Nanobody design against a PqqD family protein

The target was a PqqD family protein from unclassified Gemmatimonadota.

Target sequence, possibly one domain of the protein: MRLPTADPQVICCGVAGGAVLLSTEQEVYYGLNTVGAYVWEHLPPVCQTVEQLSAALSALHPDVPVESIRADIQELLDALGAHGLVHSPVGAPTCDDSVAPHSVS

Starting nanobody, numbered sequentially along the chain: EVQLVESGGGLVQPGGSLRLSCAASGRSPLFYDMGWFRQAPGKGRELVASISSDGGSTYYPDSVEGRFTISRDNAKRMVYLQMNSLRAEDTAVYYCAAPGLLRPIGEWNYWGQGTQVTVSS

This is the structural model for those sequences.
Amino acid sequence: MRLPTADPQVICCGVAGGAVLLSTEQEVYYGLNTVGAYVWEHLPPVCQTVEQLSAALSALHPDVPVESIRADIQELLDALGAHGLVHSPVGAPTCDDSVAPHSVS
Amino acid sequence: EVQLVESGGGLVQPGGSLRLSCAASGRSPLFYDMGWFRQAPGKGRELVASISSDGGSTYYPDSVEGRFTISRDNAKRMVYLQMNSLRAEDTAVYYCAAPGLLRPIGEWNYWGQGTQVTVSS
């Protein structure tokens, strides 16, 4: 599943324990914890798919089931989309989807 | 979808101690920041402790600093509040709370139902 892309009008500032996102259009600040900041920093072009991002984060948190990590990532992406902070990839099916396979399963 | 359940409240004498527990259930992320709030009768909710998702940063207001200690065990999905040197003014309902993964600054999205702490001589 492909990751959304960050809205270019959003400014991200790293802070201790996470990040702050500023929507310059809305003039609203959003807080992200360390995991949320990791997700934001790994949006395209760093990672291309939810599966890639889930695998990378799972390697950092071996005691957490990857299914829980994927669910948390999806919850965050949904919230980011609902606040206009990211945009779904629209008709970008032209590239191969070689990054779609599961990391290890 | 995160569910928070507090336990460990009760009646205690001034100068005594209690340990509150907060169990997180449902499929909530283990790495949310967590906080403890209290609400005395007729007053607003007051943050009394918070802890970062990895446990590396904690915060306490002056009213409880040195007496209260927040901790967490992410493997067990538990957050604790150790309350020492309790005073009558600590009497309140204590709530465990968590923000979502994304929030407006200062917003806490998930709350337990609370556990009563009563400090009486």

All structures and binding effects described here were predicted by computation, and none was measured in a laboratory.

Round 1. Ile105Pro, in CDR3, left predicted binding about unchanged. Isoleucine had rested against target Val20 and Tyr29, whereas proline found no stable partner. A new hydrogen bond from binder Arg77 to target Ser68 may have offset the loss. The starting design remained the template.

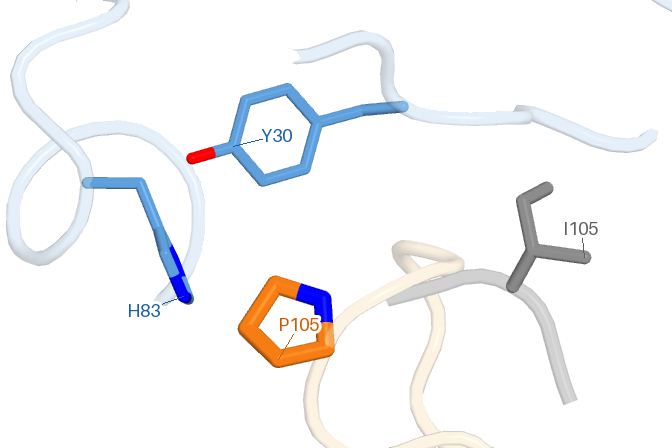
Ile105Pro near target Tyr30 and His83, with the old binder overlaid on the new pose (old side chain gray, new orange, target residues blue). Here and below, any dashes link polar atoms that lie close in one sampled model; a bond that most other predictions lack is treated as absent in the text.

Round 2. Asp33Gly in CDR1 and Arg103Gln in CDR3 together gave a poorer predicted binder. Asp33 had only grazed target Asn33, and Arg103 had made a backbone hydrogen bond with target Gly31. The variant could not be placed reliably, and neither mutation could be singled out as the cause.

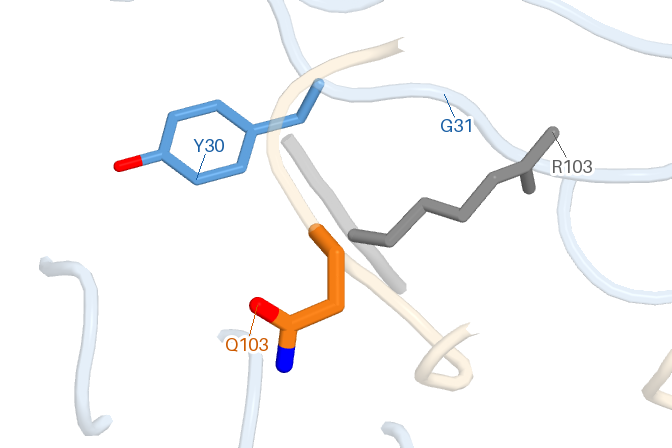
Arg103Gln beside target Tyr30 and Gly31.

Round 3. The calculation disfavored Leu102Tyr. This CDR3 leucine had occupied a largely hydrophobic pocket formed by the target's strand residues Tyr30 and Leu32, helix residues Ala79, Leu80 and His83, and loop residue Leu85. Tyrosine yielded no dependable binding mode, perhaps because its hydroxyl would be buried without a partner.

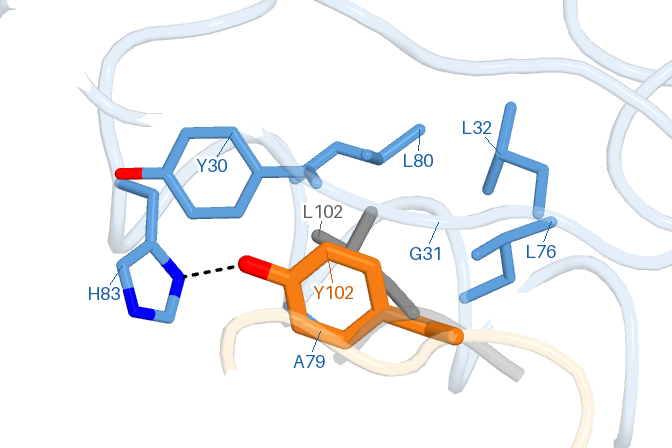
Leu102Tyr among target Tyr30, Leu32, Leu76, Ala79, Leu80 and His83.

Round 4. Leu102Arg was a poorer predicted binder. Leucine's fit in the pocket gave way to an uncertain pose. Burying a charge among nonpolar side chains is costly, which probably explained the result.

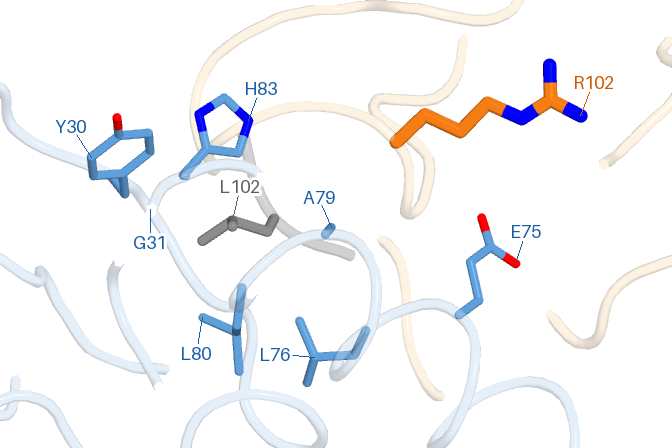
Leu102Arg near target Tyr30, Leu76, Ala79 and Leu80, with the variant overlaid on the earlier design's pose.

Round 5. Phe31Leu in CDR1, combined with Leu102Phe, was neither favored nor disfavored. Phe31 had leaned on target Val35; leucine also reached His61, Ile69 and Asp72 and made a backbone hydrogen bond to Asn33. Phe102 kept the pocket contacts and added target Leu76, while binder Arg27 formed a salt bridge with target Asp72. The extra contacts brought no clear predicted gain, and the pair was not kept.

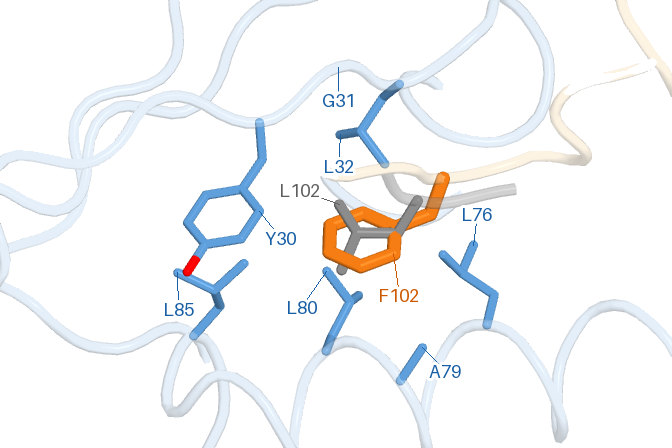
Leu102Phe among target Tyr30, Leu32, Leu76, Ala79, Leu80 and Leu85.

Round 6. Arg103Gly made little difference to predicted binding and was set aside. Glycine preserved the backbone hydrogen bond with target Gly31, and binder Phe31 picked up target Leu57. In this template, position 103 appeared to contribute mainly through its backbone.

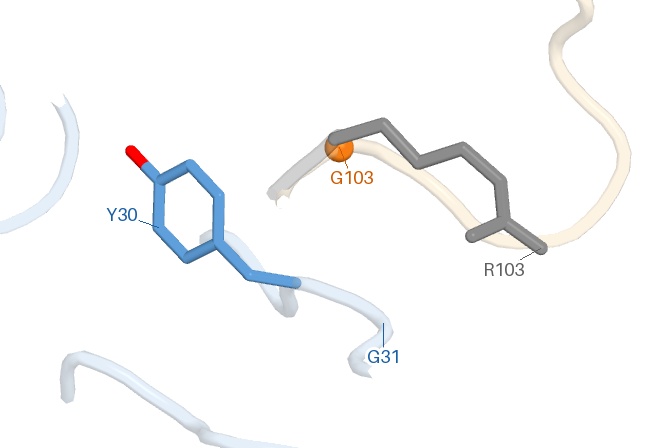
Arg103Gly beside target Tyr30 and Gly31.

Round 7. Leu101Arg, in CDR3, was disfavored by the calculation. Leucine had lain against Leu76 on the target's helix, and with arginine no trustworthy pose emerged. Although acidic target residues were nearby, a long, charged side chain seemed a poor substitute for that nonpolar contact.

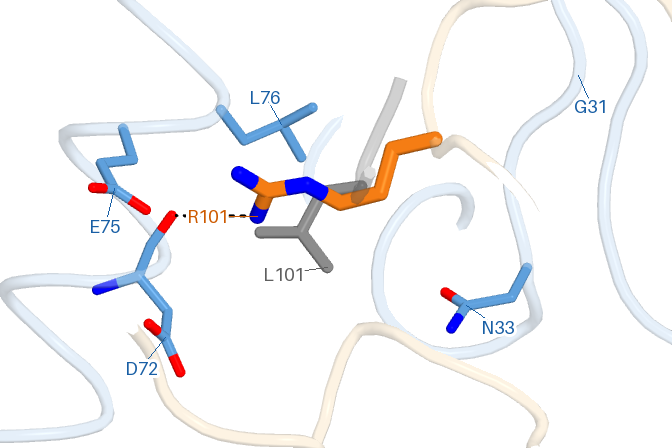
Leu101Arg near target Asn33, Asp72, Glu75 and Leu76.

Round 8. Phe31Asn produced a poorer predicted binder. The ring had covered target Val35, whereas the asparagine variant had no well-defined placement. Since leucine had been tolerated in round 5, the likely problem was the loss of hydrophobic bulk.

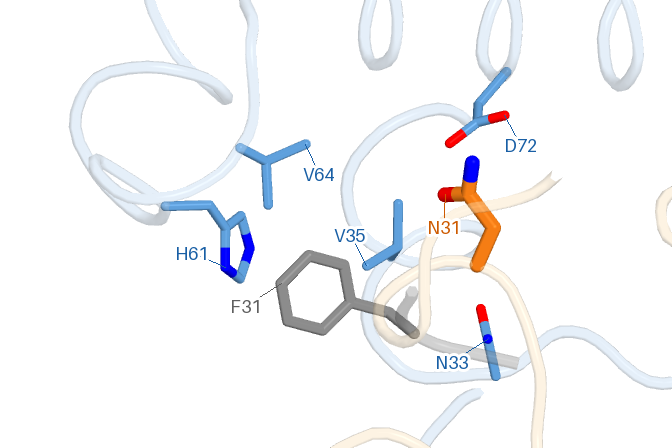
Phe31Asn near target Val35, His61, Val64 and Asp72, with the variant overlaid on the earlier design's pose.

Round 9. Leu30Ser, in CDR1, gave a better predicted binder. Leucine had touched Val64 in a target loop, and serine instead hydrogen-bonded to His61 and Asp63 of that loop. Binder Arg27 gained contact with target Ala71 and a salt bridge to Asp72, which also bonded to the backbone of binder Glu1. A small hydroxyl side chain apparently suited this polar edge and may have let CDR1 settle closer. This design became the template.

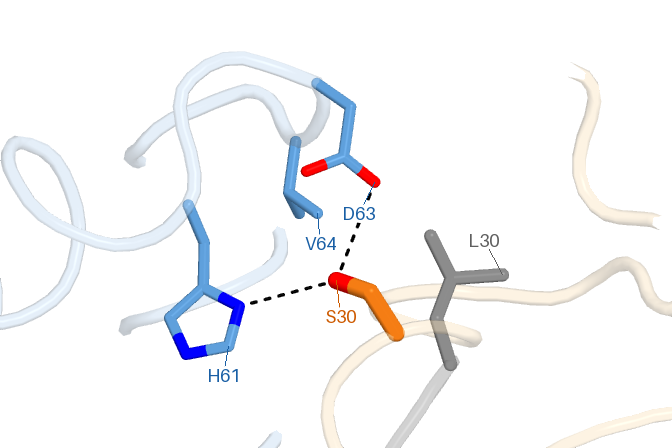
Leu30Ser beside target His61, Asp63 and Val64.

Round 10. With Ile105Val, predicted binding stayed about level. Both residues lay against target Tyr29, so isoleucine's extra carbon seemed to matter little. The template kept isoleucine.

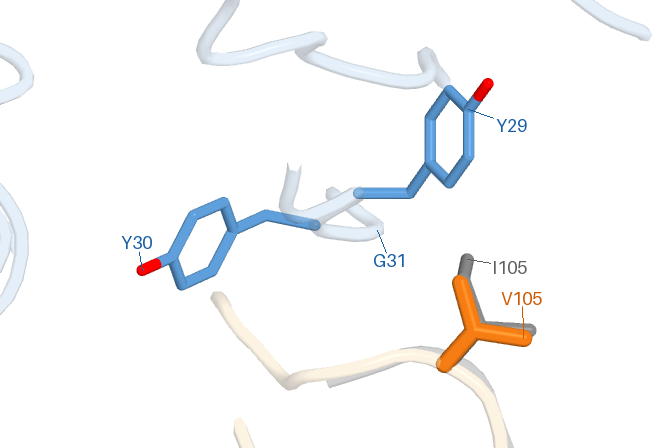
Ile105Val beside target Tyr29, Tyr30 and Gly31.

Round 11. The calculation favored Phe31Leu together with Gly100Lys in CDR3. In this template, Phe31 already had a backbone hydrogen bond to target Asn33 and touched Val35, His61, Ile69 and Asp72; leucine retained all but Ile69. Neither glycine nor lysine at position 100 held a lasting contact. Binder Tyr32 came to rest against target Asp72, and Arg103 added a hydrogen bond to the backbone of target Gly31, while binder Glu1 and Ser28 lost their backbone bonds to Asp72. The credit could not be divided between the mutations, and both entered the template.

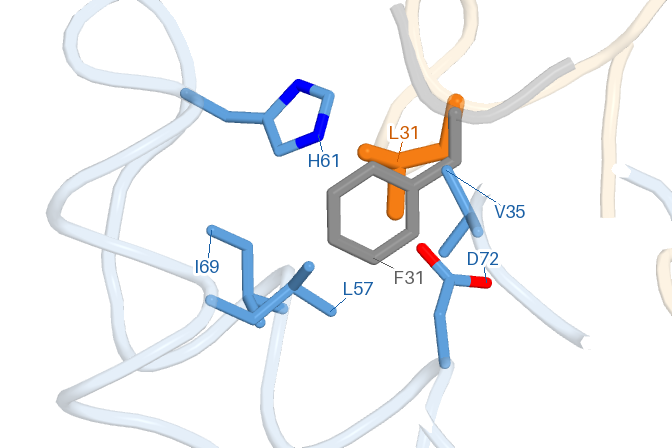
Phe31Leu among target Val35, Leu57, His61, Ile69 and Asp72.

Round 12. Leu31Tyr with Pro104Ser in CDR3 made a far poorer predicted binder. Tyrosine reproduced leucine's contacts, but serine only brushed target Tyr29 and Tyr30, where proline had sat against Tyr30. Binder Ile105 lost its backbone hydrogen bond with target Tyr29, and binder Tyr32 lost its hydrogen bond and packing with target Asp72. Removing the rigid proline may have loosened CDR3, though the tyrosine could also have been responsible.

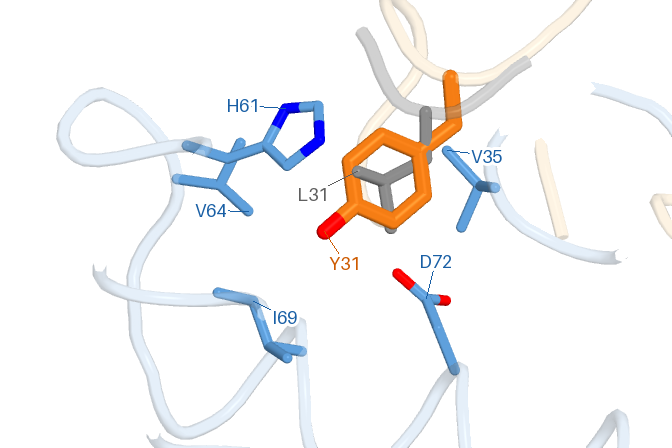
Leu31Tyr among target Val35, His61, Val64, Ile69 and Asp72.

Round 13. Leu101Thr was strongly disfavored. Threonine still touched target Leu76 but lacked leucine's backbone hydrogen bond with target Asn33. Binder Tyr32 again parted from target Asp72, although Ile105 gained contact with target Gly31. A shorter residue that branches near the backbone may have shifted the loop out of alignment.

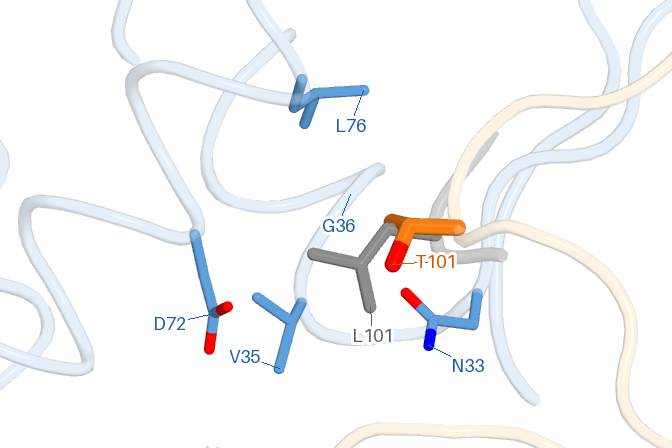
Leu101Thr near target Asn33, Val35, Asp72 and Leu76.

Round 14. Pairing Leu31Phe with Arg103Tyr led to a poorer predicted binder. Phenylalanine regained target Ile69. Tyr103 kept the backbone pairing with target Gly31 and reached Leu32, but lacked arginine's additional hydrogen bond to Gly31. Binder Arg27 drew away from target Ser68, and binder Tyr32 from Asp72. The added packing apparently did not repay these losses, and neither mutation was tested alone on this template.

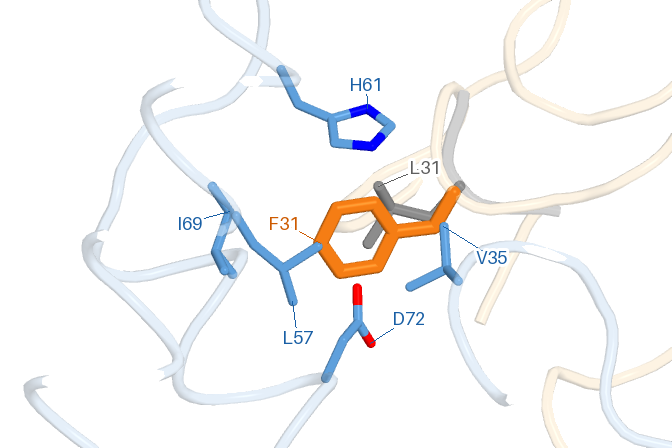
Leu31Phe among target Val35, Leu57, His61, Ile69 and Asp72.

Round 15. Leu102Arg, now on the updated template, was heavily disfavored by the calculation. Leucine had nestled among target Tyr30, Leu32, Ala79, Leu80 and Leu85, while arginine again left the pose unresolved. The earlier gains did not seem to make a buried charge tolerable.

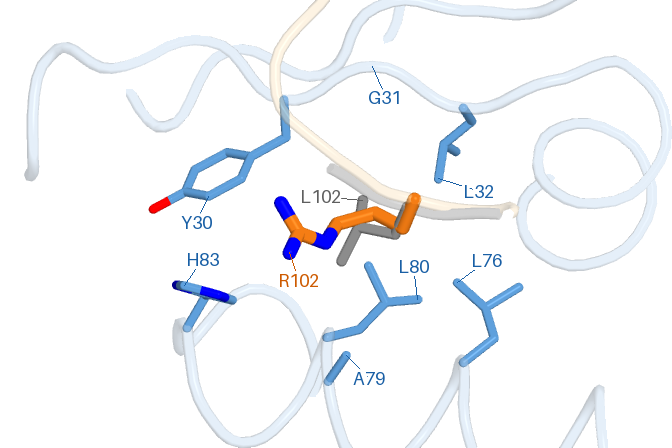
Leu102Arg among target Tyr30, Leu32, Leu76, Ala79, Leu80 and His83.

Round 16. Ser57Thr, in CDR2, had no clear effect on predicted binding. Serine had made no consistent contact, and threonine touched target Ala16. That peripheral contact seemed to add little, and the mutation was not carried forward.

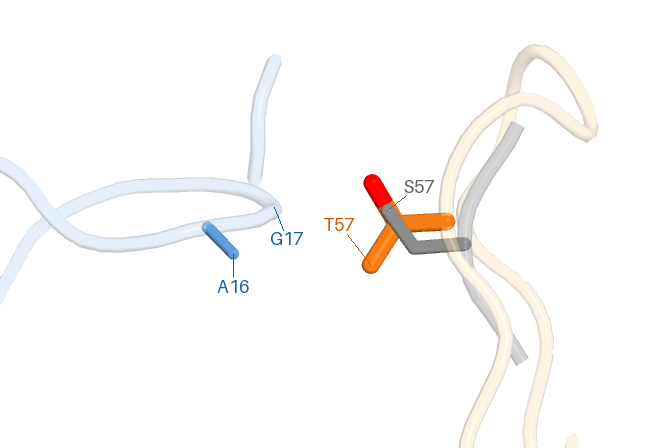
Ser57Thr beside target Ala16 and Gly17.

Round 17. Leu102Phe on its own yielded a better predicted binder. The ring kept all of leucine's partners and added target Leu76 and His83, while binder Leu101 gave up its contact with Leu76. Phenylalanine probably filled the pocket more completely without introducing tyrosine's hydroxyl. The same mutation had been part of a neutral pair in round 5, so its value may depend on the surrounding sequence. It joined the template.

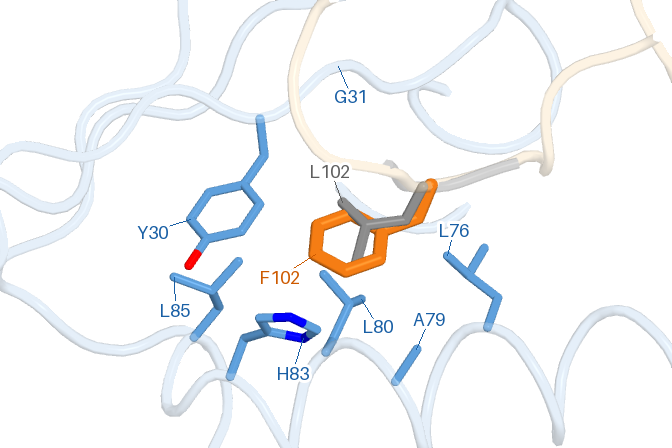
Leu102Phe among target Tyr30, Leu76, Ala79, Leu80, His83 and Leu85.

Round 18. Leu101Pro was a much poorer predicted binder. The backbone hydrogen bond with target Asn33 survived, but proline lay against Asn33 rather than Val35, which leucine had contacted in this template. Binder Tyr32 also lost its hydrogen bond to target Asp72. Proline's short ring probably could not match leucine's nonpolar reach.

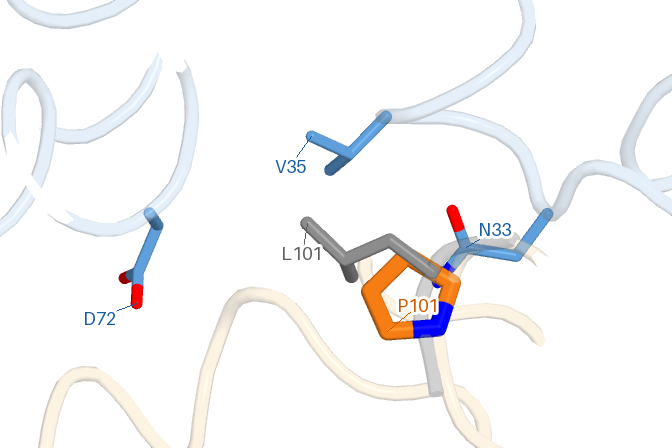
Leu101Pro near target Asn33, Val35 and Asp72.

The best design was the round 17 template, carrying Leu30Ser, Phe31Leu, Gly100Lys and Leu102Phe. It was a far better predicted binder than the start, with moderate confidence in its modelled interface.

Final sequence: EVQLVESGGGLVQPGGSLRLSCAASGRSPSLYDMGWFRQAPGKGRELVASISSDGGSTYYPDSVEGRFTISRDNAKRMVYLQMNSLRAEDTAVYYCAAPKLFRPIGEWNYWGQGTQVTVSS

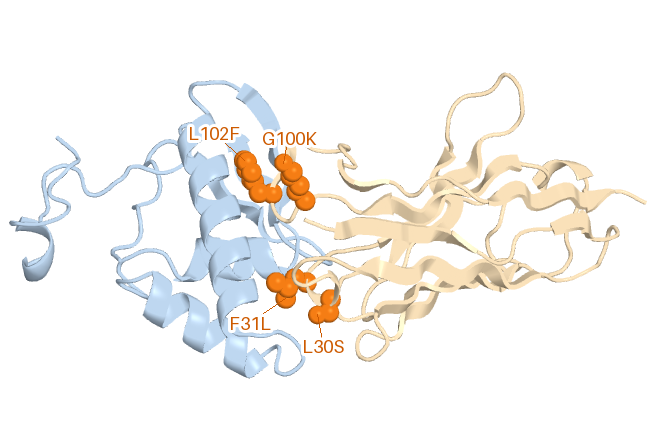
The whole final complex, with the target pale blue, the binder pale orange and side chains that differ from the start as orange spheres.

In CDR3, the predictions favored a large nonpolar residue at position 102, best of all phenylalanine, in the target pocket lined by Tyr30, Leu32, Leu76, Ala79, Leu80, His83 and Leu85. They also favored leucine at 101, next to target Val35 and Leu76. Backbone hydrogen bonds from binder positions 101, 103 and 105 to target Asn33, Gly31 and Tyr29 held the loop along the target's strand, with Pro104 against target Tyr30. Side chains at 103 and 105 tolerated some change in early templates.

In CDR1, the predictions favored serine at 30, facing target Asp63, and a hydrophobic residue, leucine in the best design, at 31 against target Val35 and His61. Binder Arg27 formed salt bridges with target Asp72 and Glu75, while binder Ser28 and Tyr32 hydrogen-bonded to Asp72. Loss of the Tyr32 bond repeatedly accompanied poorer predictions, though it was never shown to cause them.

The calculation argued against arginine or tyrosine at binder position 102, arginine, threonine or proline at 101, and asparagine at 31. Overall, it favored nonpolar side chains on the target's hydrophobic patches, with polar and charged groups placed toward Asp63, Asp72 and Glu75.